# Mutants of an antibody Fv against an Actinomycetes N-acetyltransferase

Target, an N-acetyltransferase from Actinomycetes: MADTPQDTAGDGHVEVVDNPAERFYELRVDGEPAGVLVYESAGSRRVITHTVIQRGFQGRGLSGRLVRAALDDLRARHHTVTSYCEVVDRFIEAHPEYADLIDPEQPGAGHKGR

Starting Fv, numbered sequentially along each chain: VH: QVQLQESGPGLVKPSETLSLTCTVSGFSVKNELWHWVRQAPGKGLEWLGVILNNLWSDYNTPFTSRLTISVDTSKNQFSLKLSSVTAADTAVYYCARDHRNALLHWGQGTLVTVSS VL: EIVLTQSPDFQSVTPKEKVTITCRASQSISRRLHWYQQKPDQSPKLLIKHASTLVSGIPSRFSGSGSGTDFTLTINSLEAEDAATYYCQQSYSNPYTFGQGTKLEIK

Structure prediction before any mutation:
């Protein structure tokens, strides 16, 4: 029945794809670009600098979905994170299971070194 | 070698639109936050606004009705338009690149004078 | 918006002296405070980012400290070339704001 609310009518089909040539993870809704998580590569470390959701797509929790998908992919690839992005910092604070992704020697802005 | 260079008319008449372009060389304008900052003669620095990829922009409160920032990826440029200018808009205008939350690269600045 | 108040507005200093400039934020901004140097007819130059991180290529006599609302830029043994106006700037929230500036002159 269409009562499986995992794909609410307001959210559409959400996909997150890494684009290393452009240095971002991109979130799309029904094929339309809706947000990006921008990074720089430093060996196995990923320096996340920005997370932005397009104005027409704001207010739907999409930034959290983008961050989660990106961090899950980085974990699967055994990469660590340096964060200069407040969106990522707030997400990790709310989801401590991702805290081990933060690079212990290069954690980024707003983090205390270990 | 990374460079930012402002260009545009140095003199603008009151009530007209101030239009400036920042040309970026040494790296792509894509996927970076680009800022405009100005400084009236003898005064401090004033942040005008920021843009990412024509995807997201934000403007300082006094300018929300008059300011537009845009990106031209084919020319590797971003630009500023400020409408309805007055003498109070006379300033040196700087473009700047946001790098890891700080303004690391700055253009040389261009003076725009608003005078009749 | 977040107001940054610098102190002092102006200081005349002797070479080799230690100089301290303060920046106070109207609310906590964590460590999202940056320091710039601006010489006459030049664009601002980033010195210190995130309160205390020295930018590559900046002399080690410059240092920064602080967190929350109170921040300090220190020049340990002033050089003649350090005569400039210094600005703090916060990136905690839009709009980015700058302090009013501190002008240092050499005497």
């Amino acid at each position: 029945m269409a009562d499986t609310p995992q794909d609410t009518a307001g959210d559409g089909h959400v996909e997150v794809v890494d684009n290393p040539a452009e240095r971002f993870y991109e979130l799309r809704v029904d094929g339309e670009p809706a947000g990006v998580l921008v990074y720089e590569s430093a060996g196995s470390r990923r320096v996340i600098t920005h997370t932005v959701i397009q104005r027409g797509f704001q207010g739907r929790g999409l930034s959290g979905r983008l961050v989660r998908a990106a961090l899950d992919d980085l974990r699967a690839r055994h990469h660590t994170v340096t964060s200069y992005c407040e969106v990522v910092d707030r997400f990790i604070e709310a989801h401590p299971e991702y805290a081990d992704l933060i690079d212990p020697e290069q954690p980024g802005a707003g983090h205390k070194g270990r | 070698q990374v460079q930012l260079q402002e260009s545009g008319p140095g003199l603008v008449k009151p009530s007209e639109t101030l239009s400036l372009t920042c040309t970026v060389s040494g790296f792509s304008v894509k996927n970076e936050l680009w800022h405009w900052v100005r400084q009236a003669p003898g005064k401090g620095l004033e942040w005008l606004g920021v843009i990412l990829n024509n995807l997201w922009s934000d403007y300082n409160t006094p300018f929300t009705s008059r300011l537009t920032i845009s990106v031209d990826t084919s020319k590797n440029q971003f630009s500023l338009k400020l409408s309805s200018v007055t003498a109070a808009d006379t300033a040196v205008y700087y473009c700047a690149r946001d790098h890891r939350n700080a303004l690391l690269h700055w253009g040389q600045g261009t003076l725009v004078t608003v005078s009749s | 918006e977040i107001v940054l108040t610098q102190s002092p507005d102006f200081q005349s200093v002797t070479p080799k002296e230690k100089v301290t400039i303060t920046c106070r934020a109207s609310q906590s901004i964590s460590r999202r405070l940056h320091w710039y140097q601006q010489k006459p007819d030049q664009s601002p130059k980033l010195l210190i980012k995130h309160a205390s991180t020295l930018v590559s290529g900046i002399p080690s006599r410059f240092s920064g400290s602080g967190s929350g609302t109170d921040f300090t830029l220190t020049i340990n043994s002033l050089e003649a070339e350090d005569a400039a106006t210094y600005y703090c700037q916060q990136s905690y929230s839009n709009p980015y704001t700058f302090g009013q500036g501190t002008k240092l002159e050499i005497k």

All structures and binding effects described here are computed, not measured.

## VH N31Y

VH Asn31, in CDR-H1, hydrogen-bonds to the backbone of target Glu22 and rests against target Phe24. With tyrosine, predicted binding is essentially unchanged. The ring lies against Glu22 instead, apparently an even trade, so the starting design remains the reference.

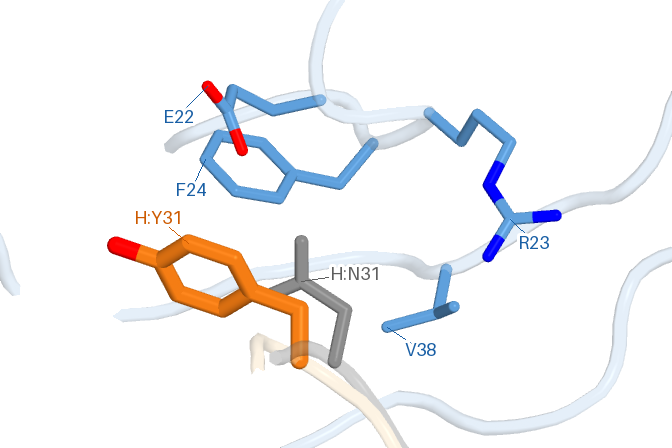
VH N31Y, with the old side chain in gray, the new one in orange, and target Glu22, Arg23, Phe24 and Val38 in blue. In every panel, a dashed line is a polar contact in that particular model; the discussion ignores those that don't recur across predictions.

## VL R32Y

In CDR-L1, VL Arg32 touches target Glu86 and forms a salt bridge with target Asp89. The tyrosine mutant is predicted to bind more tightly and becomes the reference. Its ring sits against target Tyr84, Glu86 and Ala109, with hydrogen bonds to Asp89 and the target backbone at Cys85 and Glu86. A rigid ring tipped with a hydroxyl probably suits this site because it combines packing with polar bonds.

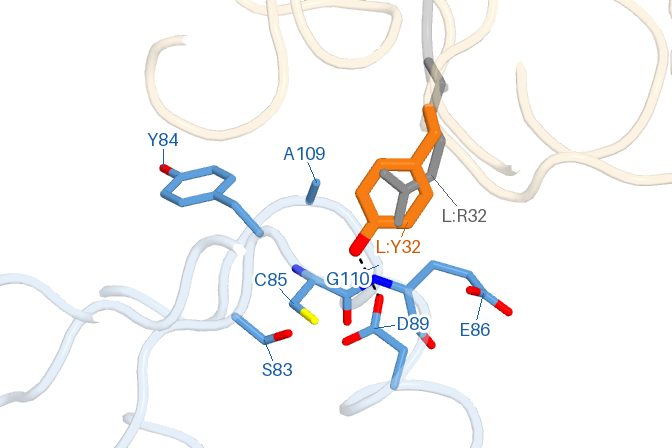
VL R32Y among target Tyr84, Cys85, Glu86, Asp89 and Ala109.

## VH L55I

VH Leu55, in CDR-H2, contacts target Val36 and Gln54. Isoleucine leaves computed binding about level and is not kept. It only grazes Gln54, which suggests that the leucine contacts contribute little.

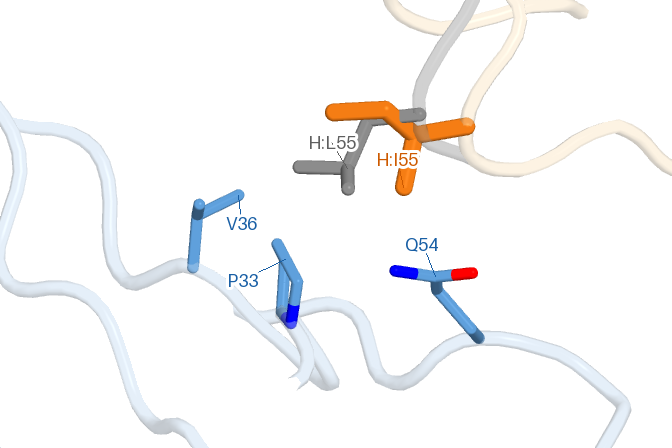
VH L55I near target Pro33, Val36 and Gln54.

## VL Y32A

Alanine removes the VL Tyr32 ring and its hydrogen bonds to target Cys85, Glu86 and Asp89. Computed binding goes down sharply, and the reference keeps tyrosine. The methyl group scarcely reaches target Ala109, and several contacts elsewhere disappear, including that of VL Arg31 with Ala109. Others form, such as a salt bridge from VH Lys30 to target Glu22, but they apparently cannot make up for the vacated site.

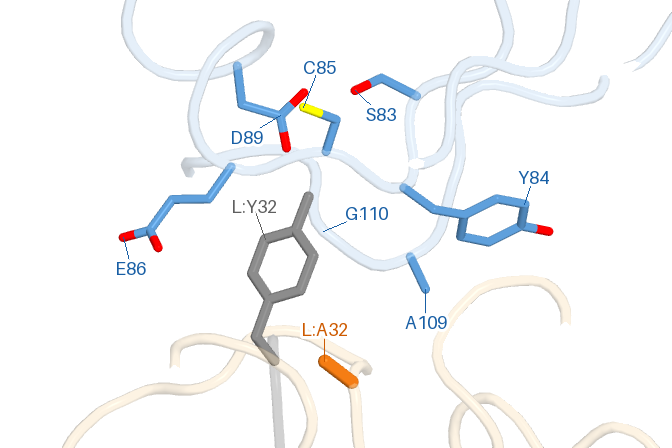
VL Y32A with target Tyr84, Cys85, Glu86, Asp89 and Ala109.

## VH S57R

VH Ser57, in CDR-H2, makes only glancing contact with target Arg55. Predicted binding holds steady with arginine, so serine stays. The longer side chain finds no lasting partner and probably lies outside the interface, although VH Arg100 picks up a contact with target Thr49.

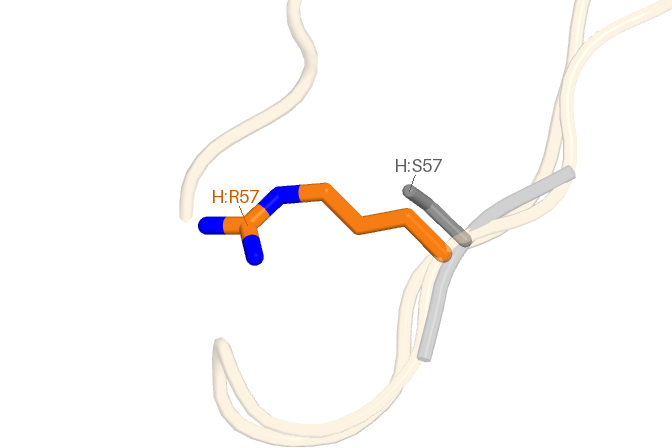
VH S57R, with no target residue near enough to be drawn.

## VH L33F

VH Leu33, in CDR-H1, leans on target His50. The modelled interface improves with phenylalanine, and the mutation joins VL R32Y in the reference. The ring keeps His50 and also reaches target Val38 and Val52, while VH Asn31 loses its packing against target Glu22. Fuller coverage of this largely nonpolar strand surface is the likely benefit.

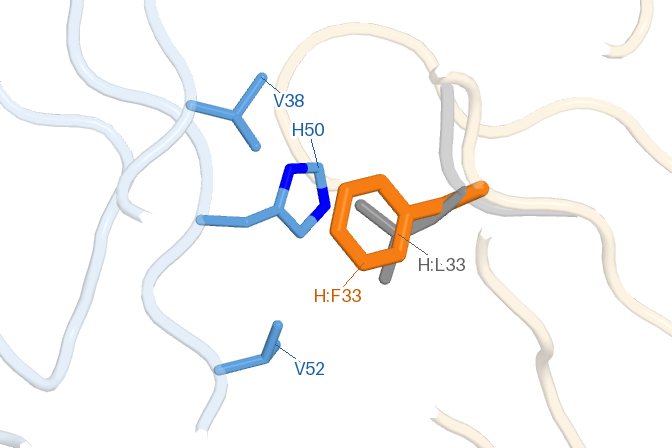
VH L33F against target Val38, His50 and Val52.

## VH D58M

VH Asp58, in CDR-H2, has no persistent target partner in the current reference. Swapping it for methionine makes no appreciable difference to predicted binding, and aspartate is retained. Methionine also finds no partner, and a new contact between VH Leu55 and target Gln54 seems to matter little.

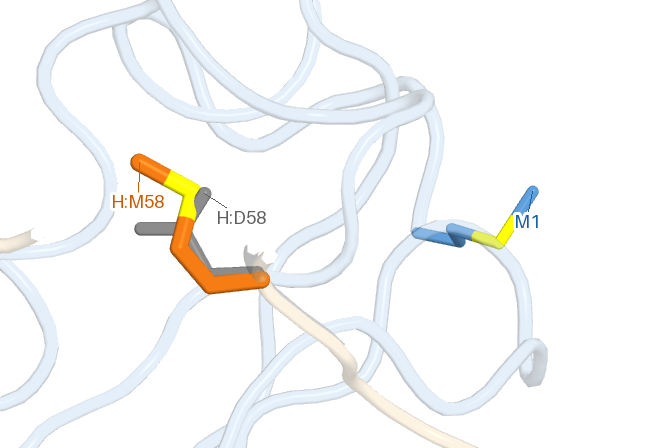
VH D58M near target Met1.

## VH W56G

VH Trp56, also in CDR-H2, covers target Val52 and hydrogen-bonds to the backbone of target Ile53. The glycine mutant is predicted to bind more weakly and is set aside. Glycine hardly meets Val52, and lost packing, perhaps with a looser loop, is the probable cost. New hydrogen bonds from VL Arg31 to the target backbone at Ala109 and His111 do not compensate.

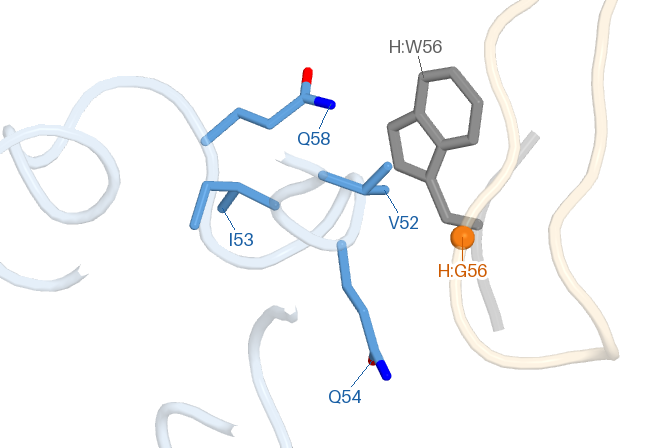
VH W56G beside target Val52, Ile53, Gln54 and Gln58.

## VH N101R

In CDR-H3, VH Asn101 only brushes target Thr49, His50 and Tyr84. Computed binding goes up with arginine, making this mutant the new reference.

VH Arg101 lies against His50 and Tyr84, hydrogen-bonds to His50 and the backbones of Thr49 and Tyr84, and forms a salt bridge with target Glu86. Its length and charge probably engage groups that asparagine cannot. Nearby, VL Arg31 gains hydrogen bonds to the target backbone at Ala109 and His111. In exchange, VH Asp98 loses its bond to target His50, while VL Tyr32 and VL His50 lose packing against target Glu86 and Ala109, respectively.

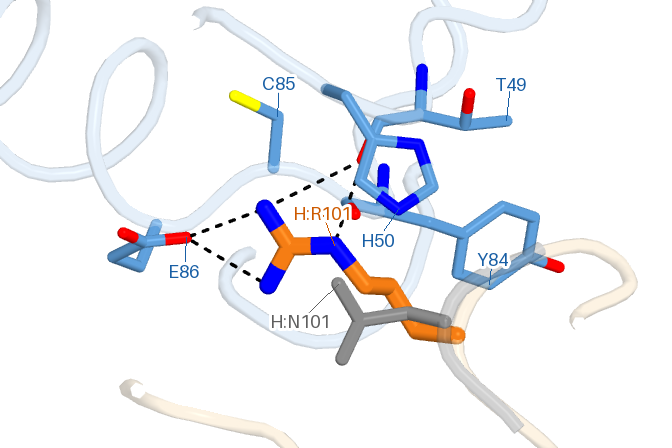
VH N101R among target Thr49, His50, Tyr84, Cys85 and Glu86.

## VL R31M

VL Arg31, in CDR-L1, rests on target Ala109, shares a backbone-to-backbone hydrogen bond with it, and bonds to the backbone of target His111. Predicted binding is about the same with methionine, which is not carried forward. Both Ala109 interactions survive. The His111 bond is lost, as is the bond from VH Arg101 to the target Tyr84 backbone, apparently at little cost.

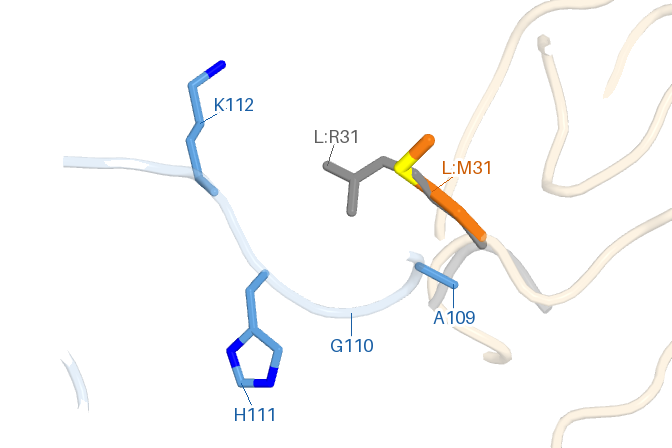
VL R31M alongside target Ala109, Gly110, His111 and Lys112.

## VH W56Y

In the current reference, VH Trp56 sits against target Val52. Tyrosine neither improves nor worsens the modelled interface appreciably, so tryptophan stays. The smaller ring still covers Val52. Together with the glycine result, this suggests that the position needs bulk, which either aromatic residue supplies.

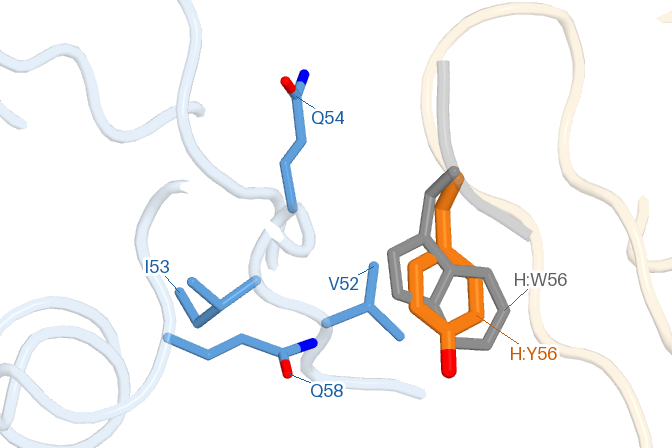
VH W56Y beside target Val52, Ile53, Gln54 and Gln58.

## VL R31K

Lysine preserves the charge of VL Arg31, which contacts target Ala109 and His111. Computed binding hardly moves, and the reference stands. Like methionine, lysine keeps the packing and backbone bond at Ala109 but loses the His111 bond, so the arginine headgroup appears dispensable.

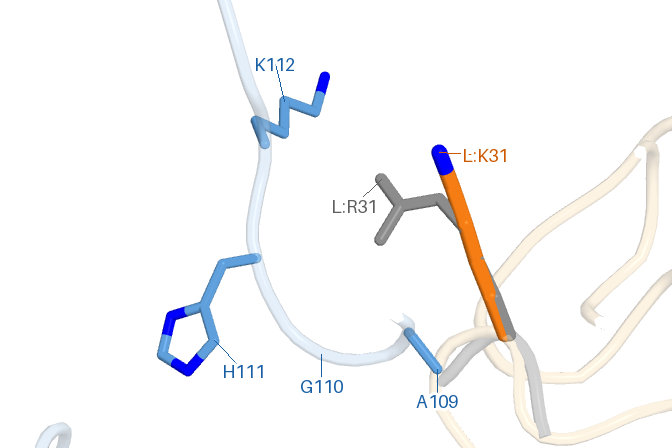
VL R31K alongside target Ala109, Gly110, His111 and Lys112.

## VH K30H

VH Lys30, in CDR-H1, forms a salt bridge with target Glu22. The histidine mutant is predicted to bind about as tightly and is not adopted. A hydrogen bond to Glu22 replaces the ion pair, suggesting that a full positive charge is unnecessary here.

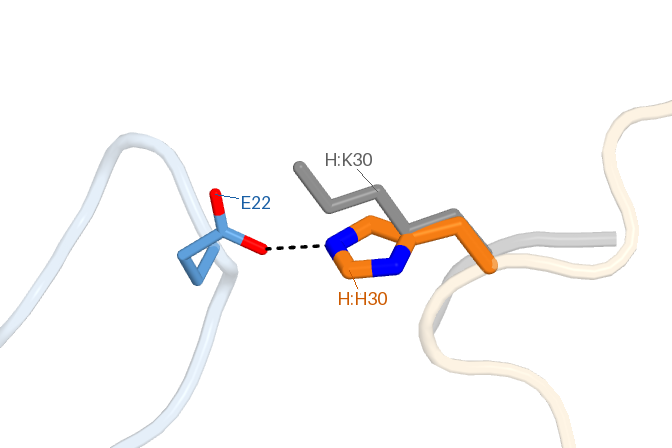
VH K30H with target Glu22.

## VH E32Q

Glutamine removes the charge of VH Glu32, the CDR-H1 residue paired with target Arg23. Predicted binding is effectively unchanged, and glutamate stays. Glutamine makes no stable target contact, and the salt bridge from VH Lys30 to target Glu22 also disappears. These ion pairs seem to add little, possibly because water competes for them.

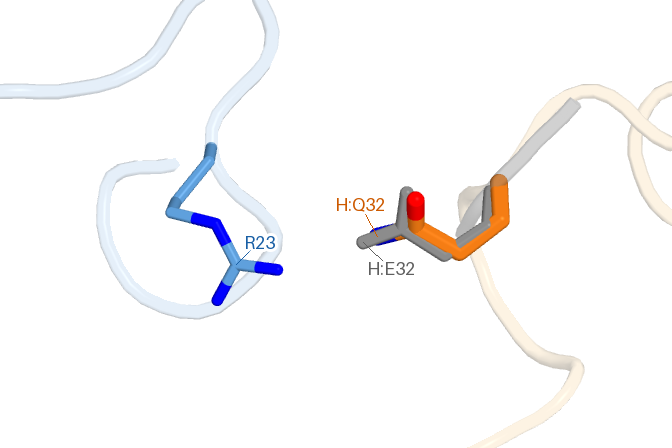
VH E32Q with target Arg23.

## VL Y32D

VL Tyr32 now nestles against target Tyr84, Cys85, Asp89 and Ala109, hydrogen-bonding to Asp89 and the target backbone at Cys85 and Glu86. With aspartate, the modelled interface deteriorates severely, and the mutation is rejected. The short side chain only skims Glu86 and Ala109, and VH Arg101 loses its hydrogen bonds to target Thr49, His50 and Tyr84. As with alanine, losing the ring is probably the main cause, while repulsion from Glu86 and Asp89 may add to it.

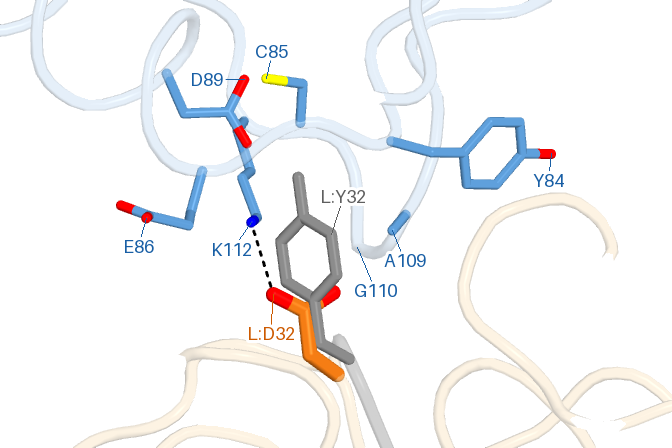
VL Y32D among target Tyr84, Cys85, Glu86, Asp89 and Ala109.

## VL Y92H

VL Tyr92, in CDR-L3, lies against target Glu86. Histidine gives similar computed binding, leaving the reference as it is. Its ring keeps the Glu86 contact, which may be all this position needs. Elsewhere, VH Leu55 gains contact with target Val36, and VL Arg31 loses its bond to target His111.

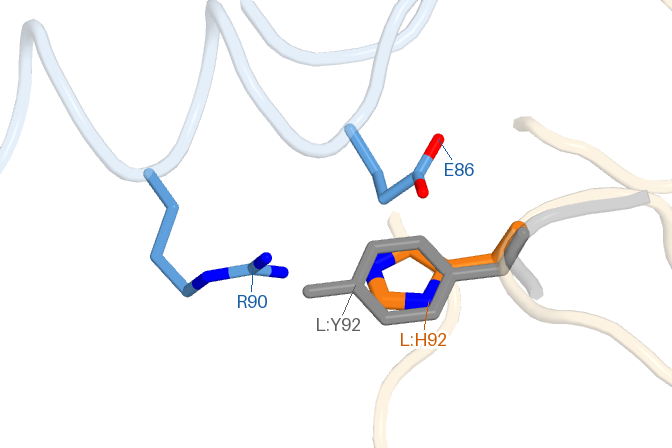
VL Y92H near target Glu86 and Arg90.

## VH L33F + VH N101R + VL R32Y

The best design of the series carries these three mutations and is predicted to bind far more tightly than the starting Fv, with a confidently modelled interface.

Final sequence: VH: QVQLQESGPGLVKPSETLSLTCTVSGFSVKNEFWHWVRQAPGKGLEWLGVILNNLWSDYNTPFTSRLTISVDTSKNQFSLKLSSVTAADTAVYYCARDHRRALLHWGQGTLVTVSS VL: EIVLTQSPDFQSVTPKEKVTITCRASQSISRYLHWYQQKPDQSPKLLIKHASTLVSGIPSRFSGSGSGTDFTLTINSLEAEDAATYYCQQSYSNPYTFGQGTKLEIK

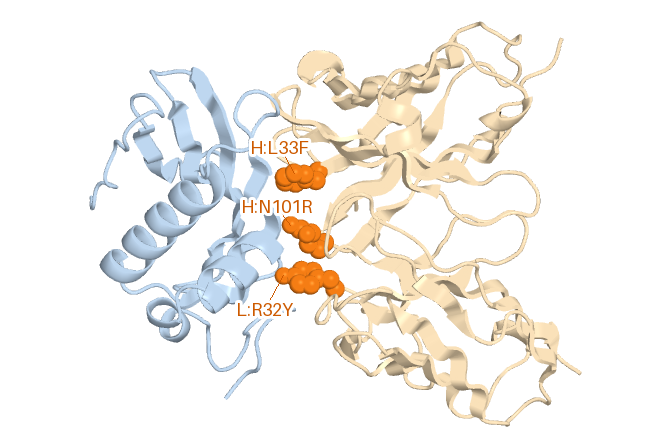
The final complex, with the target in pale blue, the Fv in pale orange, and the side chains that differ from the start as orange spheres.

The predictions favor large side chains that reach the target's strand surface around His50 and the stretch from Tyr84 to Asp89. At VL 32 they favor tyrosine, which supplies both ring packing and hydrogen bonds. At VH 33 they prefer phenylalanine, spanning target Val38, His50 and Val52. At VH 101 they prefer arginine, which links the two regions and pairs with target Glu86. At VH 56, either tryptophan or tyrosine serves to cover target Val52. VH Arg100 also pairs with target Glu40 and contacts target Val47, Thr49 and Tyr84, although no mutant tests its contribution.

Predicted binding tolerates the substitutions tried at VH 30, 31, 32, 55, 57 and 58 and at VL 31 and 92, even where a salt bridge is lost. What the predictions disfavor is replacing a central aromatic ring with a small residue: glycine at VH 56 and, above all, alanine or aspartate at VL 32.